# Side-chain swaps in a minibinder against a hydrogenase maturation protease

The target is a hydrogenase maturation protease from Desulfovibrionaceae, possibly a single domain of it.

Target sequence: METTGRRYAVVGFGNLFRGDHGVGLCALEALEQAGFGPDVSLEYITGDYRNLMTCLYGADAAVIVQADVVSGRPGEVHSLDLGRFRTLAALDHRLPSRRVALAEMLGIIETAYRLPRELRIVLVDPDPAFDGCGAGLSRAVRRGLRRAVELTASVLERNGAVRQKGCLADRVYRIPWLDMTL

Starting binder: MSKESKKLNKQIDKVFKQIKKLKKEKAREIARKLQKKQNPKELDNKEKKAFLKYLKKLLKKAQ

Here is the predicted structure of the unmutated complex.
């Protein structure tokens, strides 16, 4: 049976018990309700990036969503293509750095297969005042979460993913983890 | 595994046992919130404390 569609992957990376660093995982909860079909896989990753190789395999377009300090303005959302992300990572000398770890894993994956033609890294600035351990997102990052979800959906749609139209609810997302609606 | 980690794991297991005693629909709702998104056994001790607090909150809300 010939499949005629592309395959899309959205990877949410984070830790639900590290405050704003749960934002990528929460984005996937929202995207589960966005009306995309089975050609869009939603991949939850925690801890490290070793499962990323499986998540991206065969994808024509992909989005990785996570928290990262880019501007230092809590809740700000940055959508980077692979080239811009790699430039940002190459300038990062922090130890440890999740940005560098992601860039290194993408390099390893390229030795095994071709990365998706469209690969976006969507980064949400965490609130440093909301650091430490705990479940939940800061107010600023909750606003950033909505924008990250909308940006991700837009990337998928402009790359050909079809979104089933929800009536009045197609822009309303429940986040069961946080007992909230975006 | 440290003494603190083992104690936290026992407390987490105790709360999971209480969750299993809830009405079936409520227990399934909690399981869906947790199941594919974060493995509690991979958490450090500070994160386990946060997980335990969150789990107790879910249980209290479901009762």
């Amino acid at each position: 049976m010939e499949t005629t569609g592309r395959r899309y992957a959205v990877v949410g990376f984070g830790n639900l018990f590290r405050g704003d660093h749960g934002v990528g995982l929460c984005a996937l909860e929202a995207l589960e309700q966005a009306g995309f079909g089975p050609d869009v896989s939603l991949e939850y990753i925690t801890g490290d990036y070793r499962n990323l190789m499986t998540c991206l395999y065969g994808a024509d377009a992909a989005v990785i969503v996570q928290a990262d300090v880019v501007s230092g303005r809590p809740g700000e959302v940055h959508s980077l293509d692979l080239g811009r992300f790699r430039t940002l990572a190459a300038l990062d000398h922090r130890l440890p750095s999740r940005r560098v770890a992601l860039a290194e894993m993408l390099g390893i994956i390229e030795t095994a297969y071709r990365l998706p033609r469209e690969l976006r890294i969507v980064l949400v600035d965490p609130d440093p005042a909301f650091d430490g351990c705990g479940a939940g997102l800061s107010r600023a990052v909750r606003r950033g979460l909505r924008r990250a979800v909308e940006l991700t959906a837009s990337v998928l749609e402009r790359n050909g993913a079809v979104r089933q139209k929800g009536c009045l609810a197609d822009r309303v997302y429940r986040i069961p983890w946080l007992d909230m609606t975006l | 595994m440290s003494k603190e980690s083992k104690k936290l794991n026992k407390q987490i297991d105790k709360v999971f046992k209480q969750i299993k005693k809830l009405k079936k629909e409520k227990a399934r709702e909690i399981a869906r919130k947790l199941q594919k998104k974060q493995n509690p056994k991979e958490l450090d001790n500070k994160e386990k404390k946060a997980f335990l607090k969150y789990l107790k909150k879910l249980l209290k809300k479901a009762q």

All structures and effects on binding described here are computed from a model of the interface, not measured.

## Helix 2 beside target Y44

What does the binder swap K36E do?

Prediction: It is predicted to weaken binding greatly. K36, on helix 2, only grazes target Y44, yet the mutant cannot be placed reliably. That contact explains little, though repulsion from the target's nearby E29 and E32 may contribute. The starting binder remains the working design.

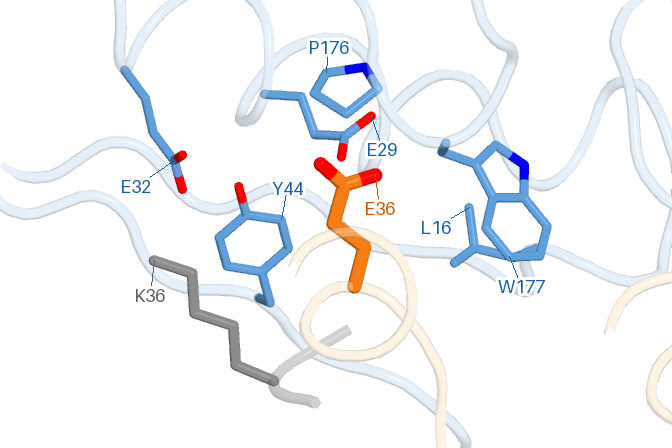
K36E laid onto the earlier pose near target E29, E32 and Y44, with the old side chain gray, the new one orange and target residues blue. Throughout, dashed lines are the polar contacts of just the one model drawn; a bond that most other predictions lack is treated as absent in the text.

## Around the target's N15–R18 loop

How does E47F, on binder helix 3, fare?

Prediction: Binding is expected to weaken sharply. E47 hydrogen-bonds to target N15 and lies against target R18, forming a salt bridge. Phenylalanine can make neither polar bond, which probably explains why no dependable complex emerges.

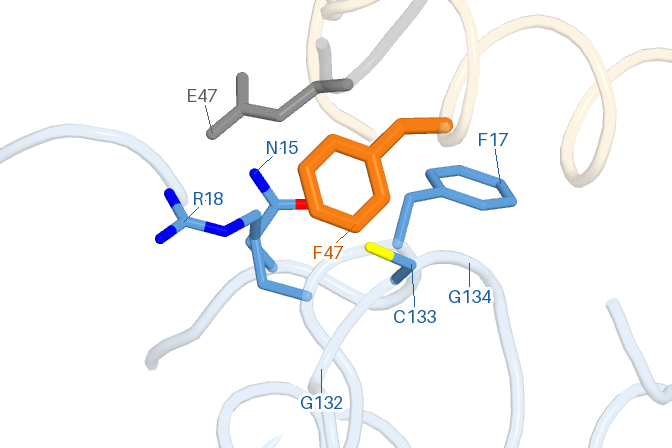
E47F beside target N15, F17 and R18.

What follows from Q38S, in the binder's loop?

Prediction: This swap is predicted to weaken binding. Q38 touches target N15, F17 and T46 and hydrogen-bonds to the backbone of target L16. Serine keeps only the F17 contact, apparently being too short to reach the rest.

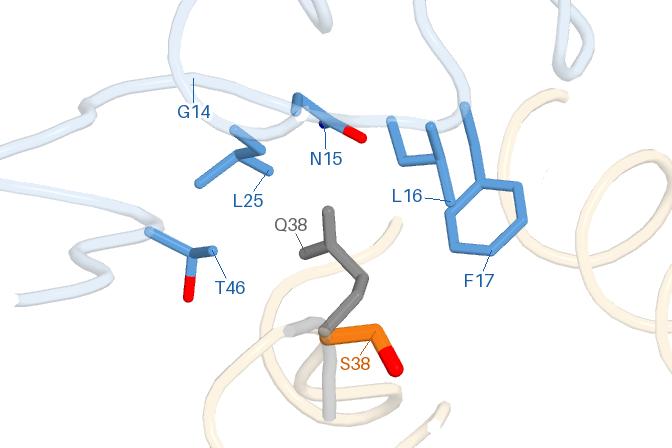
Q38S with target N15, L16, F17 and T46.

What is the effect of A50G, on helix 3?

Prediction: Modelled binding weakens greatly. The alanine methyl rests against target F17 and C133, and without it the binder finds no convincing position. Lost packing and glycine's tendency to loosen helices may both matter.

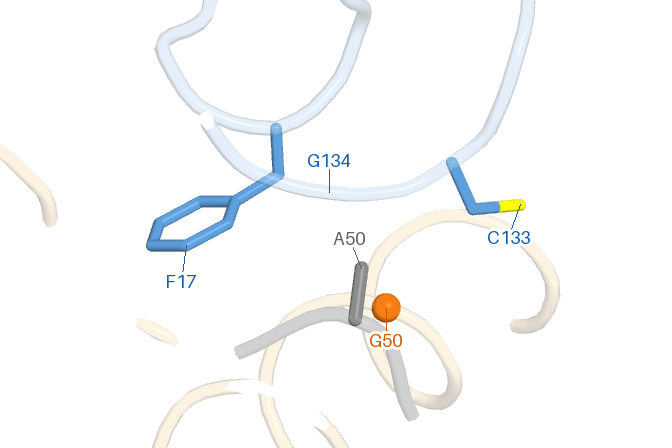
A50G near target F17 and C133.

How does binding respond to Y54R, further along that helix?

Prediction: A large weakening is predicted. Y54 lies against target F17 and W177 and hydrogen-bonds to the W177 backbone, whereas the mutant has no trustworthy placement. A flexible, charged side chain probably suits this aromatic patch poorly.

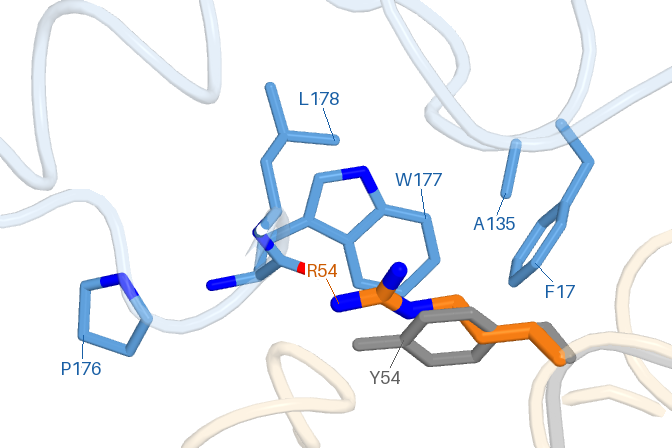
Y54R laid onto the earlier pose near target F17 and W177.

## Target F17 and its surroundings

What happens with L34M, on helix 2?

Prediction: It is predicted to strengthen binding. Leucine only brushes target W177, while methionine settles against both F17 and W177, plausibly because its unbranched chain reaches further. Elsewhere, binder K26 gains contacts with target T181 and L182, and binder K61 loses its salt bridge to target D179. This mutant becomes the working design.

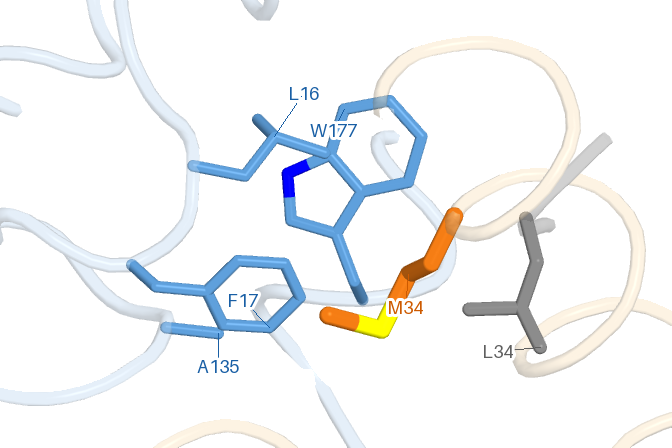
L34M with target L16, F17 and W177.

What comes of the loop swap E42A?

Prediction: Computed binding weakens. Alanine sits against target T46, which glutamate hardly reaches, and binder Q38 gains a hydrogen bond there. The cost may lie along helix 2, where I30 loses contact with target P176 and K33 loses its salt bridge to target E29.

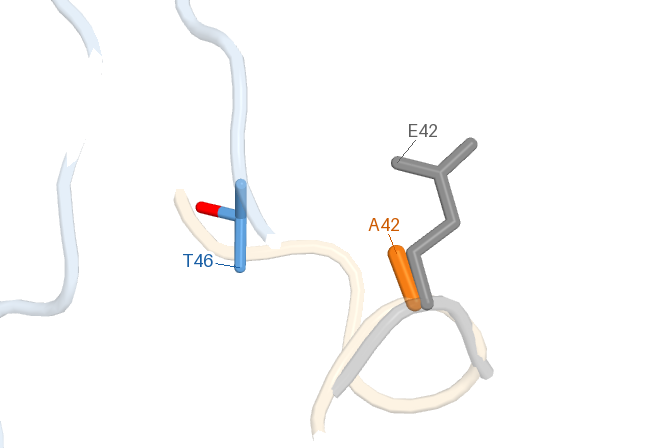
E42A beside target T46, with the old binder laid onto the new pose.

How does F51A, on helix 3, compare?

Prediction: Binding is expected to strengthen. Both side chains touch target F17, and binder K26 and K37 lose interactions, so the contacts do not explain the gain. Perhaps a smaller residue eases crowding around F17. The working design now carries L34M and F51A.

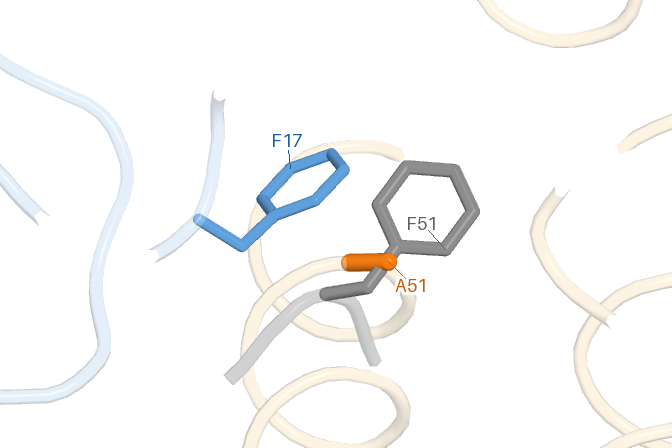
F51A next to target F17.

What does Q35M, on helix 2, change?

Prediction: The swap is predicted to strengthen binding. Glutamine has no steady partner, whereas methionine reaches target F17, probably adding nonpolar cover to the ring. Binder M34 gains target L16 and binder K37 regains its salt bridge to target E29, although binder A50 and Y54 let go of F17. Q35M joins the working design.

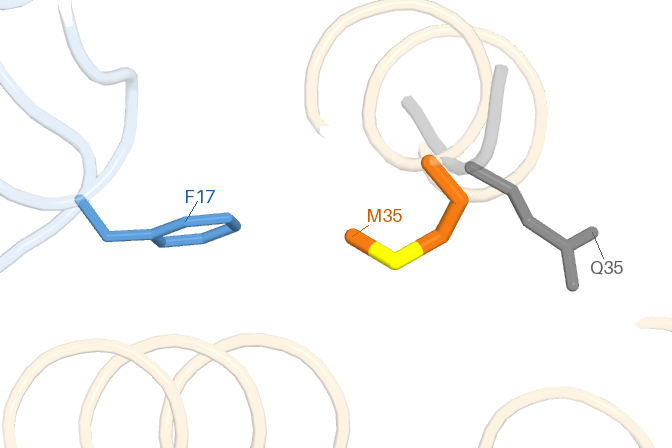
Q35M next to target F17.

## Helix 3 against target W177

What is the result of Y54M?

Prediction: Modelled binding is far weaker. Methionine still touches target W177 and M180, but lacks tyrosine's contact with target A135 and its hydrogen bond to the W177 backbone. Binder M34 and M35 also lose packing. Together with Y54R, this suggests a need for the ring, the hydroxyl or both.

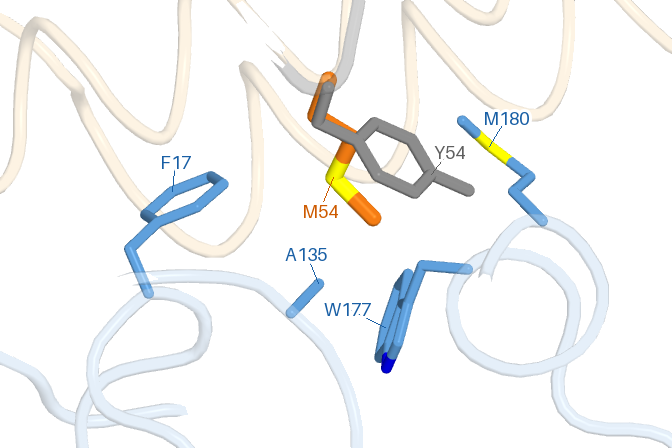
Y54M with target A135, W177 and M180.

## The binder loop at target R18

How does D44G fare?

Prediction: It is expected to weaken binding substantially. D44 forms a salt bridge with target R18, while glycine makes no lasting contact. Losing that charge pair is a likely cause, perhaps compounded by a floppier loop.

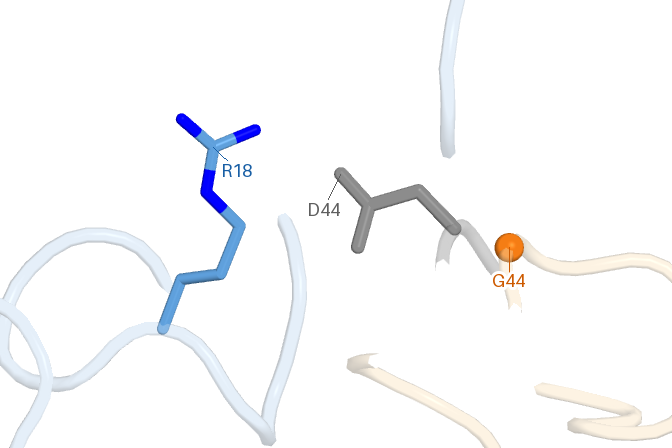
D44G beside target R18.

And D44F, at the same position?

Prediction: Binding is again predicted to weaken greatly. Phenylalanine cannot form the salt bridge to target R18, and the mutant has no reliable bound arrangement. With both tiny and bulky replacements faring badly, aspartate's charge appears to be what matters.

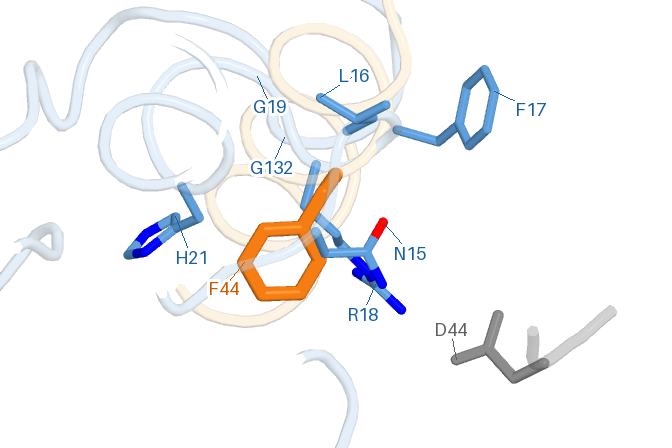
D44F laid onto the earlier pose near target N15, F17 and R18.

## Helix 2 at target E29

What does K33F do?

Prediction: Computed binding is essentially unchanged. Lysine forms a salt bridge with target E29 and touches target W177; phenylalanine lies against both and adds target Y44. The new packing may offset the losses, which include binder K37's salt bridge and contacts from binder M34 and M35. The working design keeps K33.

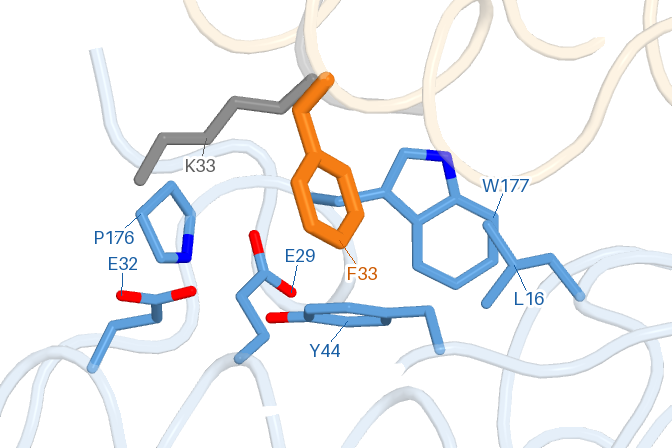
K33F among target E29, Y44 and W177.

## The binder loop and helix 3 at target N15 and F17

What follows from Q38P?

Prediction: A steep weakening of binding is predicted. Proline retains target N15 and T46 but loses L16 and F17, including the hydrogen bond to the L16 backbone. Serine lacks that bond too, which points to glutamine's amide as important. Proline's rigid backbone may add a further penalty.

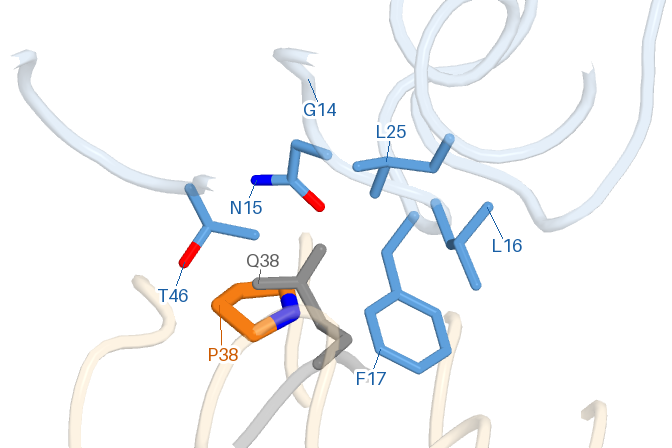
Q38P with target N15, L16, F17 and T46.

How does binding respond to E47D?

Prediction: It is predicted to weaken greatly. Aspartate keeps the hydrogen bond to target N15 and the salt bridge to target R18, but no longer packs against R18. Binder M35, A50 and Y54 lose contact with target F17, C133 and W177, respectively. Making the same bonds with a shorter side chain may pull the binder out of position.

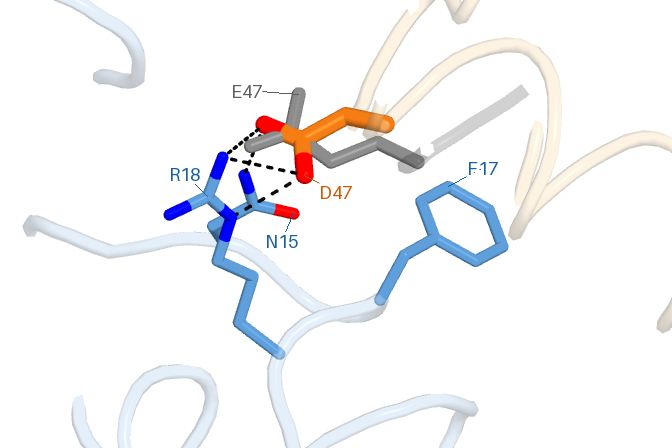
E47D beside target N15, F17 and R18.

What is the effect of A51R?

Prediction: Modelled binding weakens sharply. Arginine touches target F17 as alanine does, but binder M35 loses that ring, and new polar contacts elsewhere do not compensate. Since alanine also outperforms phenylalanine, the position seems to prefer a small side chain.

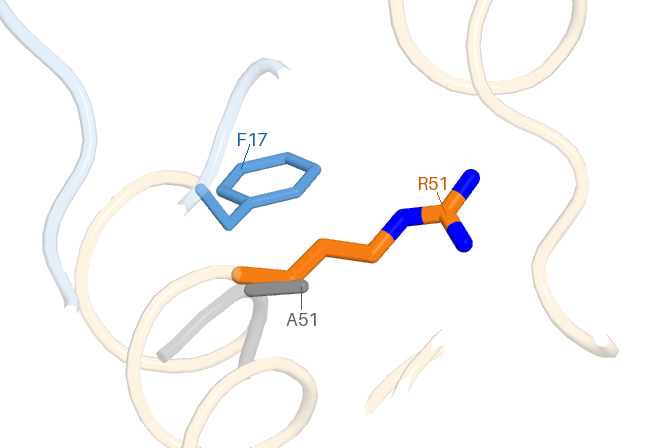
A51R next to target F17.

What happens with the loop swap L43Y?

Prediction: It is expected to weaken binding. Tyrosine keeps leucine's contact with target F17 and adds target N15, but binder M34, M35 and K37 each lose an interaction. The larger ring may shift helix 2, though K33F loses the same interactions without a penalty, so the explanation is incomplete.

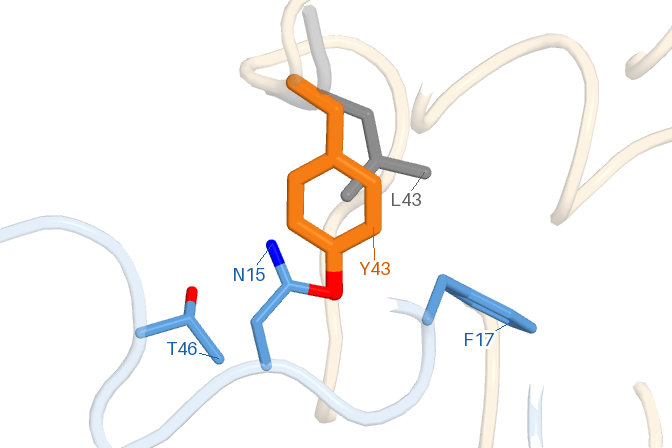
L43Y with target N15, F17 and T46.

## The whole interface

The best design carries L34M, Q35M and F51A, which together are predicted to strengthen binding greatly over the start, with a confidently modelled interface.

Final binder: MSKESKKLNKQIDKVFKQIKKLKKEKAREIARKMMKKQNPKELDNKEKKAALKYLKKLLKKAQ

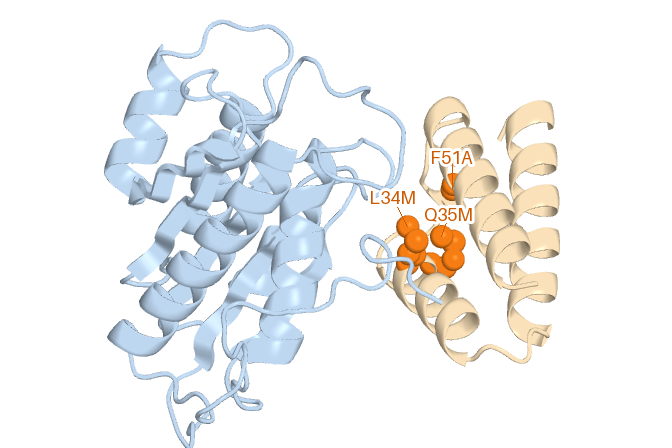
The final complex, with the target pale blue, the binder pale orange and the L34M, Q35M and F51A side chains as orange spheres.

The predictions favor a binder that surrounds target F17 with nonpolar side chains of suitable size: methionine at 34 and 35, leucine at 43 and alanine at 51. They also favor alanine at 50 against target C133, and tyrosine at 54 to pack against target W177 and bond to its backbone.

Among polar residues, they favor binder Q38 reaching the target's L16 backbone, with binder D44 and E47 pairing with target R18. Length appears to matter as well as charge at 47, while 33 accepts lysine or phenylalanine.

On the binder, the predictions argue against glutamate at 36, serine or proline at 38, alanine at 42, tyrosine at 43, glycine at 50, bulk at 51, arginine or methionine at 54, and removing either acid that faces target R18.